Designing a minibinder for a DUF6881 domain

An exposed strand poses a twofold chemical problem. Its backbone offers hydrogen bonds to a partner strand, but water can make those too, so a binder must also fit the side chains around it. On this target, a DUF6881 domain-containing protein from Bacillota, those surroundings mix aliphatic groups, aromatic rings and charges.

Target sequence: MKDLCQYGNRPEDEWEILPWIPDPRPPFKIWVKPEQIAPFFLIPHHPYAISLLLKISDGFRIEEFCRLGLTGSSEDWERLVQGVIREFEENNSGVDLFHFDSDEDVFCVYSQYIDDLMLLSKMIWAACDDVKVMRTYLGVIEYIKLFWEDASEGEPPVILYEVDIESDRLVRRSIDIFMDGHTRNIPDLYDGAIEITPIPTVEELNAHVWGEEFHACIIEKAEFEAIWENRTYNGEIKGQCCRGGT

Starting minibinder, 63 residues: MEIIHWVQERKDADGNTIYVLTIFIELDGNFYIFLIPVDSLDLTDDEVDSYIENALEEIEEHQ

Structure prediction before any mutation:
């Protein structure tokens, strides 16, 4: 499994950028065979940008994304690669080296510096090696179930949040759950013309940062997605203190 | 065959300013990339053509 996440390596090459380039820093030469970076591919752009692309229909690593509660969409790939870029920039003193140009069918990252893009591609390949490594770079989505004790009539006593930790804990999606178990899906809080408030951690919520009427726990993406798709909730309505959160 | 080139300012490992000519060549589905230190951002067309000819010769030698 791991050997397929290295630059499309061959048995005798072990993971090298090019057979005849010993040092990737200038001055140097790089030869990139398509199989070394597959399923990614390169497209040069005039006047001076190079793009690394992936067709989403190829389904590359889709099972691994699914284990992390994602779908392997171009947006999911951008999130993974944003994590990789943060590590790149910590180690290489550059900022603003890479840019995304994805659509729903194609993931795309580009740079005017081909050597940086090739190093990033190696880091992306390593990052998608297995779910644990992917979580290290993605480690940004929490699913929170919030109980609202004494919610008024017409207010949801349970709210589910899909929280983007790396976007200052802003909500991506949420689900309002009402006393009879019906739900209301909220696909983008920005479209509601309401100021977006960062969601505190479960620990902070249970320490009553929003007040004593709120309690919260972590849930799995599978629970969130099931409720999102089925539009009904059969779980607990009353708030509880979760896992020693006091 | 696609050939794209540009020159840009970079820093070497010691923090000195260097100028680097990048040549990107797509040939038969393969990508060949040359990063060549040069004396200036302003290369003449003849200088660039000479670097490209040398790059193409190196590619032929490795095939």
């Amino acid at each position: 499994m791991k050997d397929l996440c290295q630059y499309g390596n061959r048995p005798e090459d072990e993971w090298e950028i090019l057979p005849w380039i010993p040092d990737p820093r200038p001055p140097f030469k790089i030869w990139v065979k398509p199989e070394q970076i597959a399923p990614f591919f390169l497209i040069p752009h005039h006047p001076y940008a190079i793009s690394l692309l992936l067709k989403i229909s190829d389904g590359f690593r889709i099972e691994e994304f699914c284990r992390l509660g994602l779908t392997g969409s171009s947006e999911d790939w951008e999130r993974l690669v944003q994590g990789v870029i943060r590590e790149f920039e910590e180690n290489n003193s550059g900022v603003d080296l890479f840019h995304f140009d994805s659509d729903e069918d194609v993931f795309c990252v580009y740079s005017q510096y081909i050597d940086d893009l090739m190093l990033l591609s190696k880091m992306i390949w390593a990052a998608c090696d297995d779910v644990k490594v992917m979580r290290t770079y993605l480690g940004v989505i929490e699913y929170i179930k919030l109980f609202w004790e004494d919610a008024s009539e017409g207010e949801p006593p349970v709210i589910l949040y899909e929280v983007d930790i790396e976007s200052d804990r802003l909500v991506r999606r949420s689900i309002d759950i009402f006393m009879d178990g019906h739900t209301r899906n909220i696909p983008d809080l920005y479209d509601g013309a309401i100021e977006i408030t960062p969601i505190p951690t479960v620990e902070e919520l249970n320490a009553h940062v929003w007040g004593e009427e709120f309690h919260a726990c972590i849930i799995e993406k599978a629970e969130f997605e099931a409720i999102w798709e089925n539009r009904t909730y059969n779980g607990e309505i009353k708030g509880q203190c979760c896992r020693g959160g006091t | 065959m696609e050939i794209i080139h540009w020159v840009q300012e970079r820093k070497d490992a010691d923090g000195n300013t260097i100028y680097v000519l990048t040549i990107f060549i797509e040939l038969d589905g393969n990508f060949y990339i040359f990063l060549i230190p040069v004396d200036s951002l302003d290369l003449t067309d003849d200088e660039v053509d000479s670097y490209i000819e040398n790059a193409l010769e190196e590619i032929e030698e490795h095939q």

Every structure and outcome described here is computed, and none has been measured in an experiment.

In the starting model, the binder's third strand pairs with the backbone of target F28, I30 and V32. Its first and second strands reach across to target residues including P44, I50 and Y113. Each round edits the best design so far and is compared with it.

Round 1 tries N30I on the binder's third strand. What comes of exchanging a polar amide for a branched hydrocarbon?

Prediction: The design ranks about the same. Binder N30 only grazes the target from W31 to P34, whereas isoleucine rests against target K33. Meanwhile, binder Y32 loses its hydrogen bond to target W31. The gain and loss may cancel, and the edit is not kept.

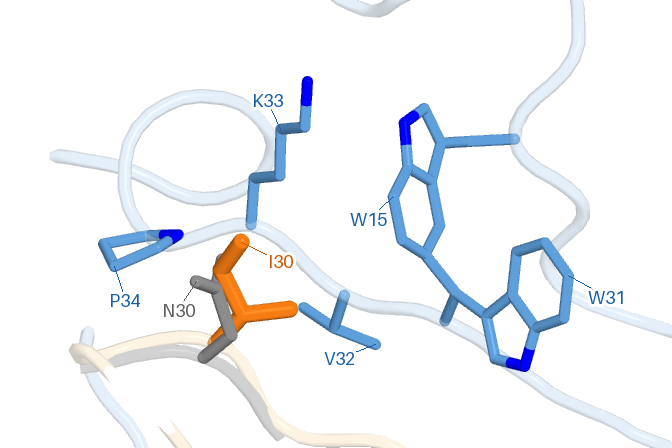
N30I is shown near target W31, V32, K33 and P34, with the old side chain gray, the new one orange and target residues blue. In every panel, a dashed line is a polar contact in that particular model; the text follows the consensus of the predictions, so the two can differ.

Round 2 applies N30L + F34L. How does the third strand fare with leucine at both positions?

Prediction: The ranking hardly moves. In the starting design, binder F34 lies against target K29 and binder N30 makes only glancing contact. The variant cannot be placed reliably on the target, so what the leucines touch is unknown. Neither is carried forward.

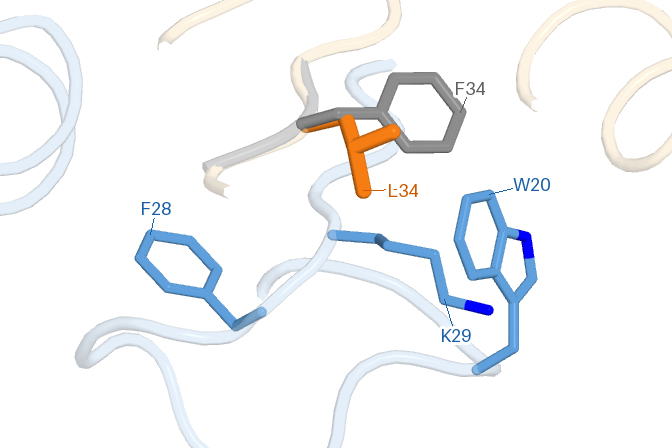
F34L is shown near target W20, F28 and K29, with the variant laid onto the earlier design's pose.

Round 3 makes I33E. What does a carboxylate do in the middle of the third strand?

Prediction: This design ranks lower. Binder I33 pairs its backbone with target I30 and sets its side chain among target I30, I114 and M118. The glutamate variant has no dependable pose, but a likely explanation is that this nonpolar patch cannot repay a charge for giving up its water. Isoleucine stays.

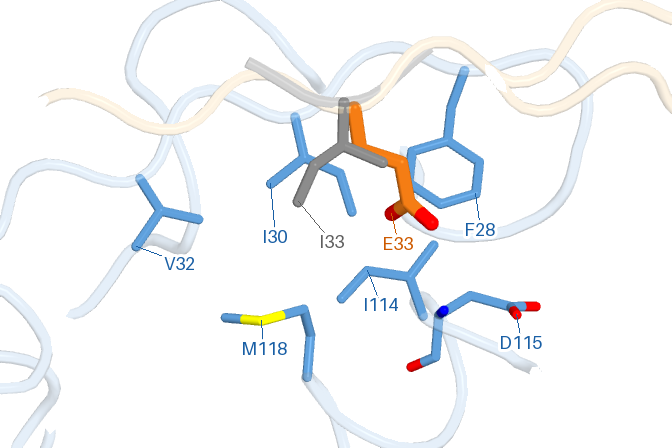
I33E is shown near target I30, I114 and M118, with the variant overlaid on the earlier design's pose.

Round 4 introduces N30Y. Does a large ring with a hydroxyl make a difference here?

Prediction: The rank is essentially unchanged. Tyrosine leans on target K33, which asparagine only brushes, but the binder shifts. Binder Y32 loses its hydrogen bond to target W31, and binder L35 and P37 part from target D115 and P27, respectively. The starting design remains the best design so far.

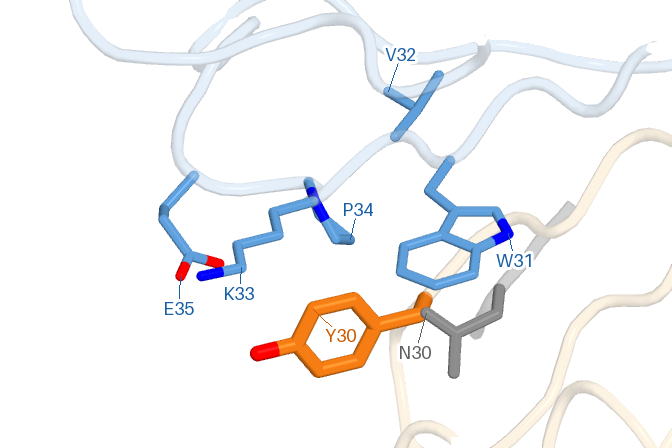
N30Y is shown beside target W31, V32, K33, P34 and E35.

Round 5 tests N30F. What about the same ring without its hydroxyl?

Prediction: It ranks about level with the best design so far. Phenylalanine also reaches target K33, the pose again moves, and the hydrogen bond from binder Y32 to target W31 disappears. Added contact with that lysine seems to bring no net benefit, and binder N30 is retained.

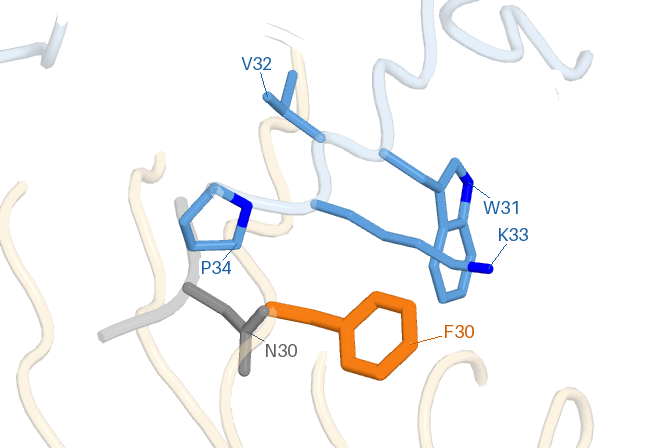
N30F is shown beside target W31, V32, K33 and P34.

Round 6 moves one residue along, to F31L. What happens when an aromatic side chain becomes a smaller aliphatic one?

Prediction: The ranking holds roughly steady. Like phenylalanine, leucine touches target V32 and L42 and keeps the backbone hydrogen bond to V32, although binder Y32 loses its hydrogen bond to target W31. Leucine appears to be an adequate substitute in this design, but it is not adopted.

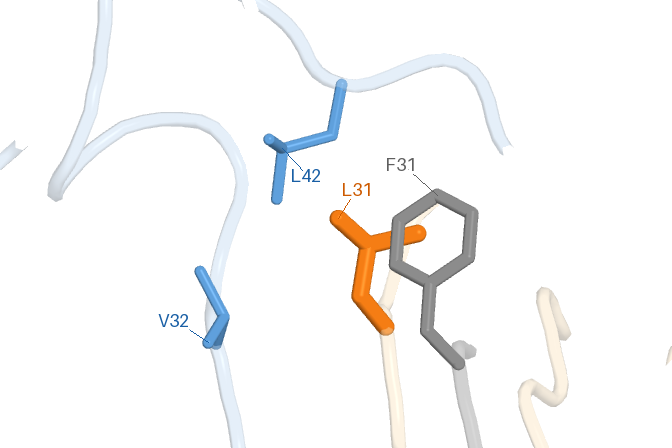
F31L is shown with target V32 and L42.

Round 7 makes Q8N on the binder's first strand. Does shortening an amide side chain by one carbon matter?

Prediction: The modelled interface improves. Both amides sit against target Y113, and the new contacts appear nearby, where binder W6 now also meets target A49, Q112 and I114. The shorter side chain may let the tryptophan settle more fully against the target. Q8N is carried forward into the best design so far.

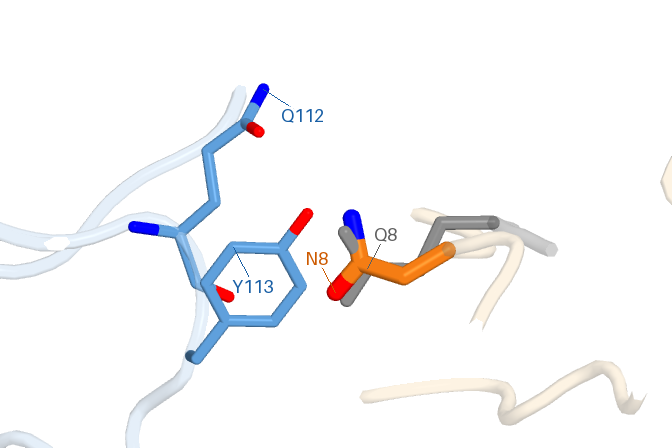
Q8N is shown with target Q112 and Y113.

Round 8 tries E58Q in the binder's helix. What follows from removing a negative charge while keeping the shape?

Prediction: There is no appreciable change in rank. The salt bridge and packing with target K29 give way to a hydrogen bond with the same lysine, while binder W6 and T22 lose touch with target I114. A neutral polar partner seems sufficient for that lysine. The edit is set aside.

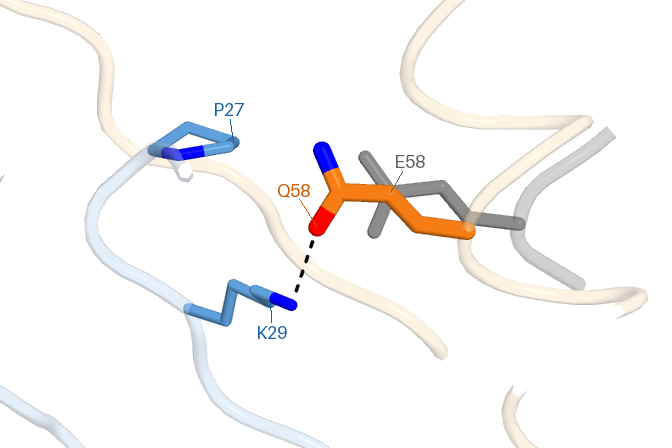
E58Q is shown with target P27 and K29.

Round 9 repeats F31L, now in the design carrying Q8N. How does leucine fare in this setting?

Prediction: Here it ranks lower. Leucine again preserves the backbone bond to target V32 and the contacts with target V32 and L42. Binder T22 separates from target I114, but that also happens in round 8 without a penalty, so the contacts do not explain the drop. Binder F31 stays, and the comparison warns that a tolerated edit may not transfer between designs.

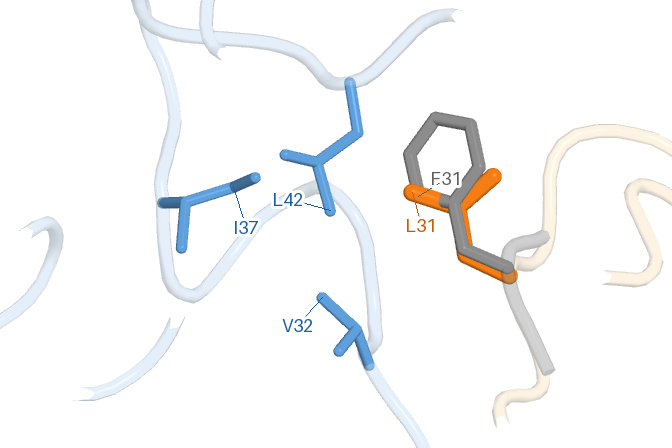
F31L is shown with target V32, I37 and L42.

Round 10 makes Y32I on the third strand. What is the effect of replacing tyrosine with a branched residue common in strands?

Prediction: The modelled interface deteriorates. Isoleucine touches target W31, as tyrosine does. Binder N30 gains contact with that tryptophan, and binder T22 loses contact with target I114. A flat ring may fit the indole better than a branched chain, though the contacts alone do not establish this. Tyrosine is kept.

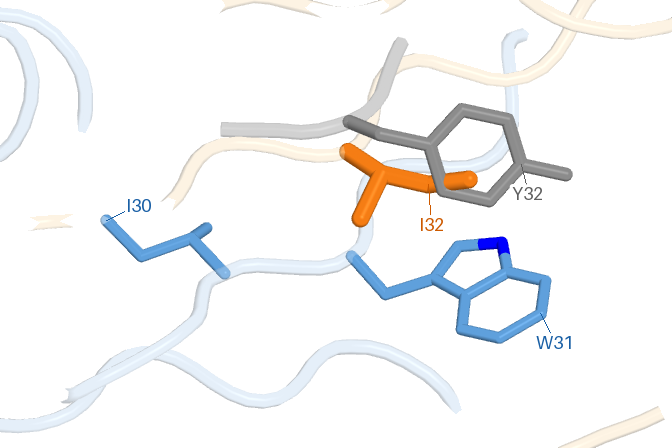
Y32I is shown with target I30 and W31.

Round 11 tests R10Q on the first strand. How does a neutral amide compare with a long, positively charged side chain?

Prediction: The variant ranks below the best design so far. Binder R10 lies along target Y113 and forms a salt bridge with target D115. Glutamine keeps the tyrosine contact but no longer engages the aspartate, which plausibly accounts for the decline. Arginine remains.

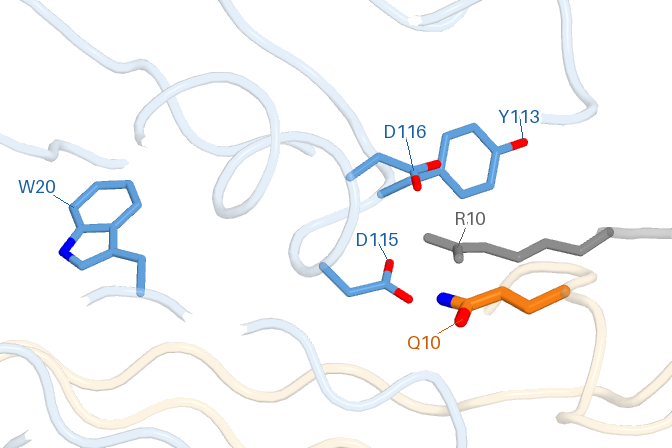
R10Q is shown near target Y113, D115 and D116.

Round 12 introduces T22Q on the second strand. What happens when a short polar side chain becomes a longer one?

Prediction: The design ranks far higher. Threonine simply rests against target I114. Glutamine keeps that contact and adds hydrogen bonds to the backbone of target Q112 and I114. Its amide can both donate and accept, and its extra length probably brings it to backbone groups that threonine cannot reach. T22Q joins Q8N in the best design so far.

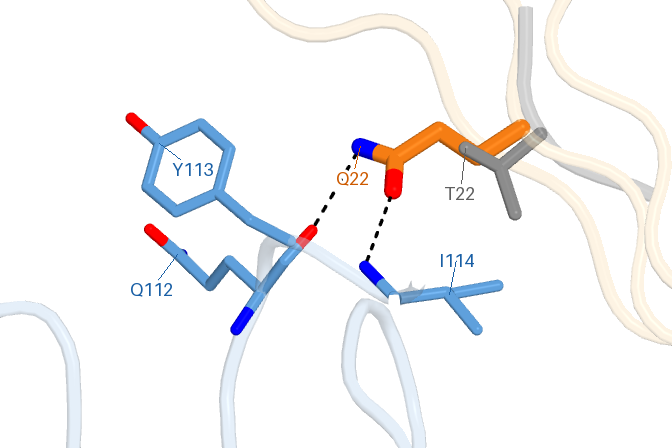
T22Q is shown with target Q112, Y113 and I114.

Round 13 combines Y32W + I33Y. How does the third strand respond to larger side chains at adjacent positions?

Prediction: The modelled interface deteriorates sharply. The new tryptophan touches target W31 but lacks the hydrogen bond that binder Y32 makes to it in the best design so far. Binder Y33 retains isoleucine's backbone pairing and its contacts with target I30, I114 and M118, and also reaches target V32. The pose moves, however, and binder P37 leaves target P27. Extra bulk may be displacing the strand, but neither edit can be blamed alone. Both are dropped.

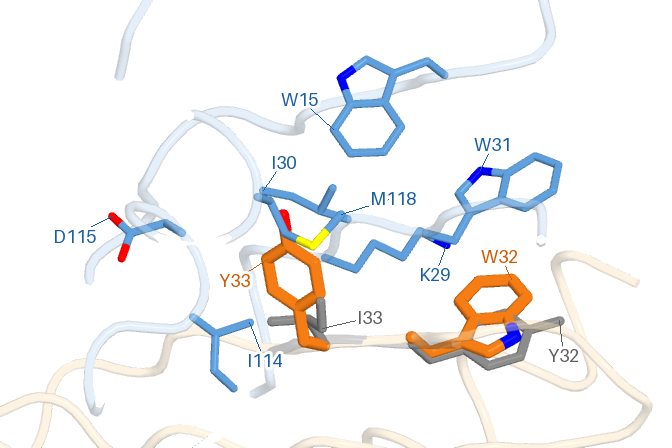
Y32W + I33Y is shown near target I30, W31, I114 and M118.

Round 14 pairs F31Y + E58Q. What results from adding a hydroxyl on the third strand and removing a charge from the helix?

Prediction: Together they rank higher. Binder Y31 keeps the backbone pairing with target V32 and the packing against V32 and L42. It trades contact with target P34 for I37 and adds a hydrogen bond to the backbone of target L42. Binder Q58 replaces the salt bridge to target K29 with a hydrogen bond, while binder Y32 loses its hydrogen bond to target W31. Since E58Q alone changes little in round 8, the hydroxyl is a plausible source of the gain, but that test uses an earlier design and cannot settle the credit. Both edits are carried forward.

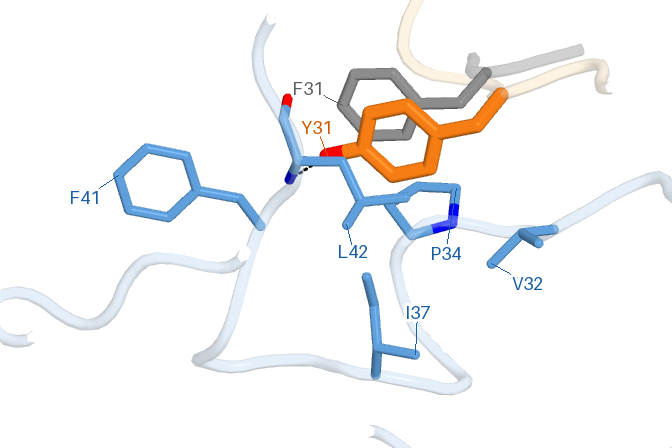
F31Y is shown with target V32, P34, I37, F41 and L42.

Round 15 makes I4T on the first strand. Does a smaller, more polar branched residue alter the result?

Prediction: The two designs rank much alike. Binder I4 touches target P44 and H46, whereas threonine reaches only P44, and binder E2 loses its own contact with that proline. These lost contacts appear to contribute little. The edit is not retained.

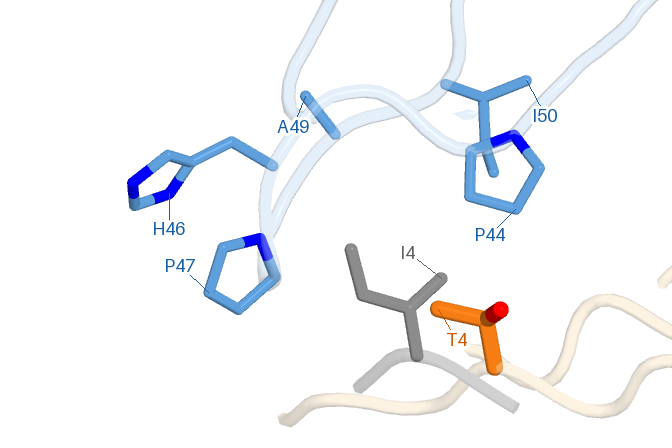
I4T is shown near target P44, H46 and I50.

Round 16 applies R10Y + F34Y. What do new tyrosines do on the first and third strands?

Prediction: The rank stays about where it is. Binder Y10 keeps the contact with target Y113, adds packing against target L4 and D115, and replaces the salt bridge to D115 with a hydrogen bond. Binder Y34 touches target W31 as well as K29. Hydrogen bonds also appear from binder N8 to the backbone of target Q112, and from the backbone of binder E9 to target Y113. These additions may only offset the lost salt bridge, though the two edits' effects cannot be separated. Neither is kept.

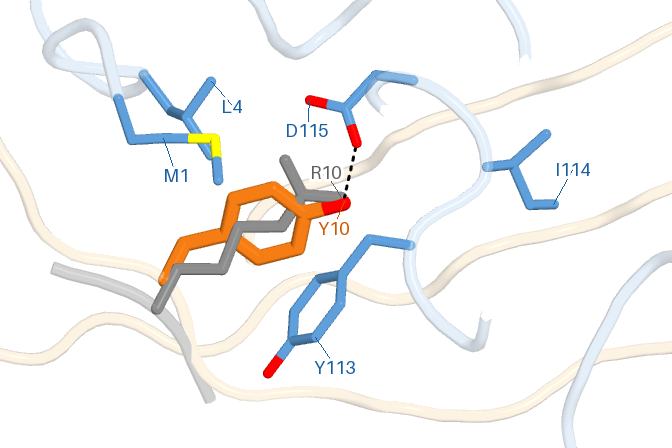
R10Y is shown near target L4, Y113 and D115, with the old binder laid onto the new pose.

The best design overall comes from round 14 and carries Q8N + T22Q + F31Y + E58Q. It ranks far higher than the starting design, and its interface is predicted with confidence.

Final sequence: MEIIHWVNERKDADGNTIYVLQIFIELDGNYYIFLIPVDSLDLTDDEVDSYIENALEQIEEHQ

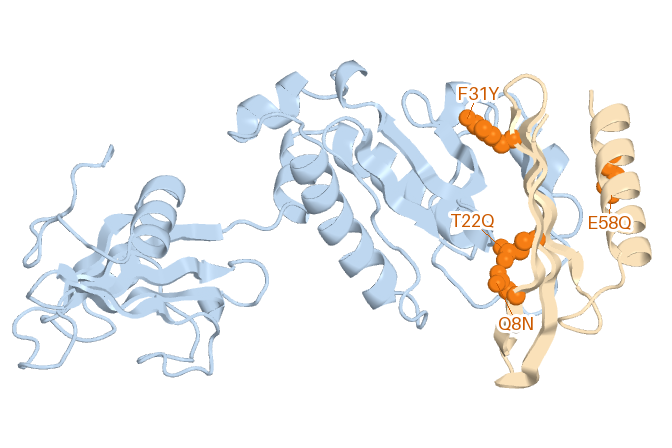
The whole final complex is shown with the target pale blue, the binder pale orange and the side chains that differ from the start as orange spheres.

Against this target, the predictions favor a binder strand whose positions 31, 33 and 35 pair with the backbone of target V32, I30 and F28. Along that strand, they favor isoleucine at 33 for the nonpolar patch of target I30, I114 and M118, and tyrosine at 32 against target W31. At binder position 31 they prefer an aromatic ring, with the best result from a tyrosine that bonds to the backbone of target L42, tested together with binder Q58 facing target K29.

On the other strands, the clearest predicted gain comes from glutamine at binder position 22, which reaches the backbone of target Q112 and I114. The models also favor the short amide of binder N8 beside a closely packed W6, and a side chain at position 10, such as arginine, that engages both Y113 and D115 of the target.

The predictions argue against glutamate at binder position 33, enlarging 32 and 33 together, replacing the rings at 31 or 32 with aliphatic groups, and leaving target D115 without its polar partner. They show little preference among the residues tried at binder positions 4 and 30.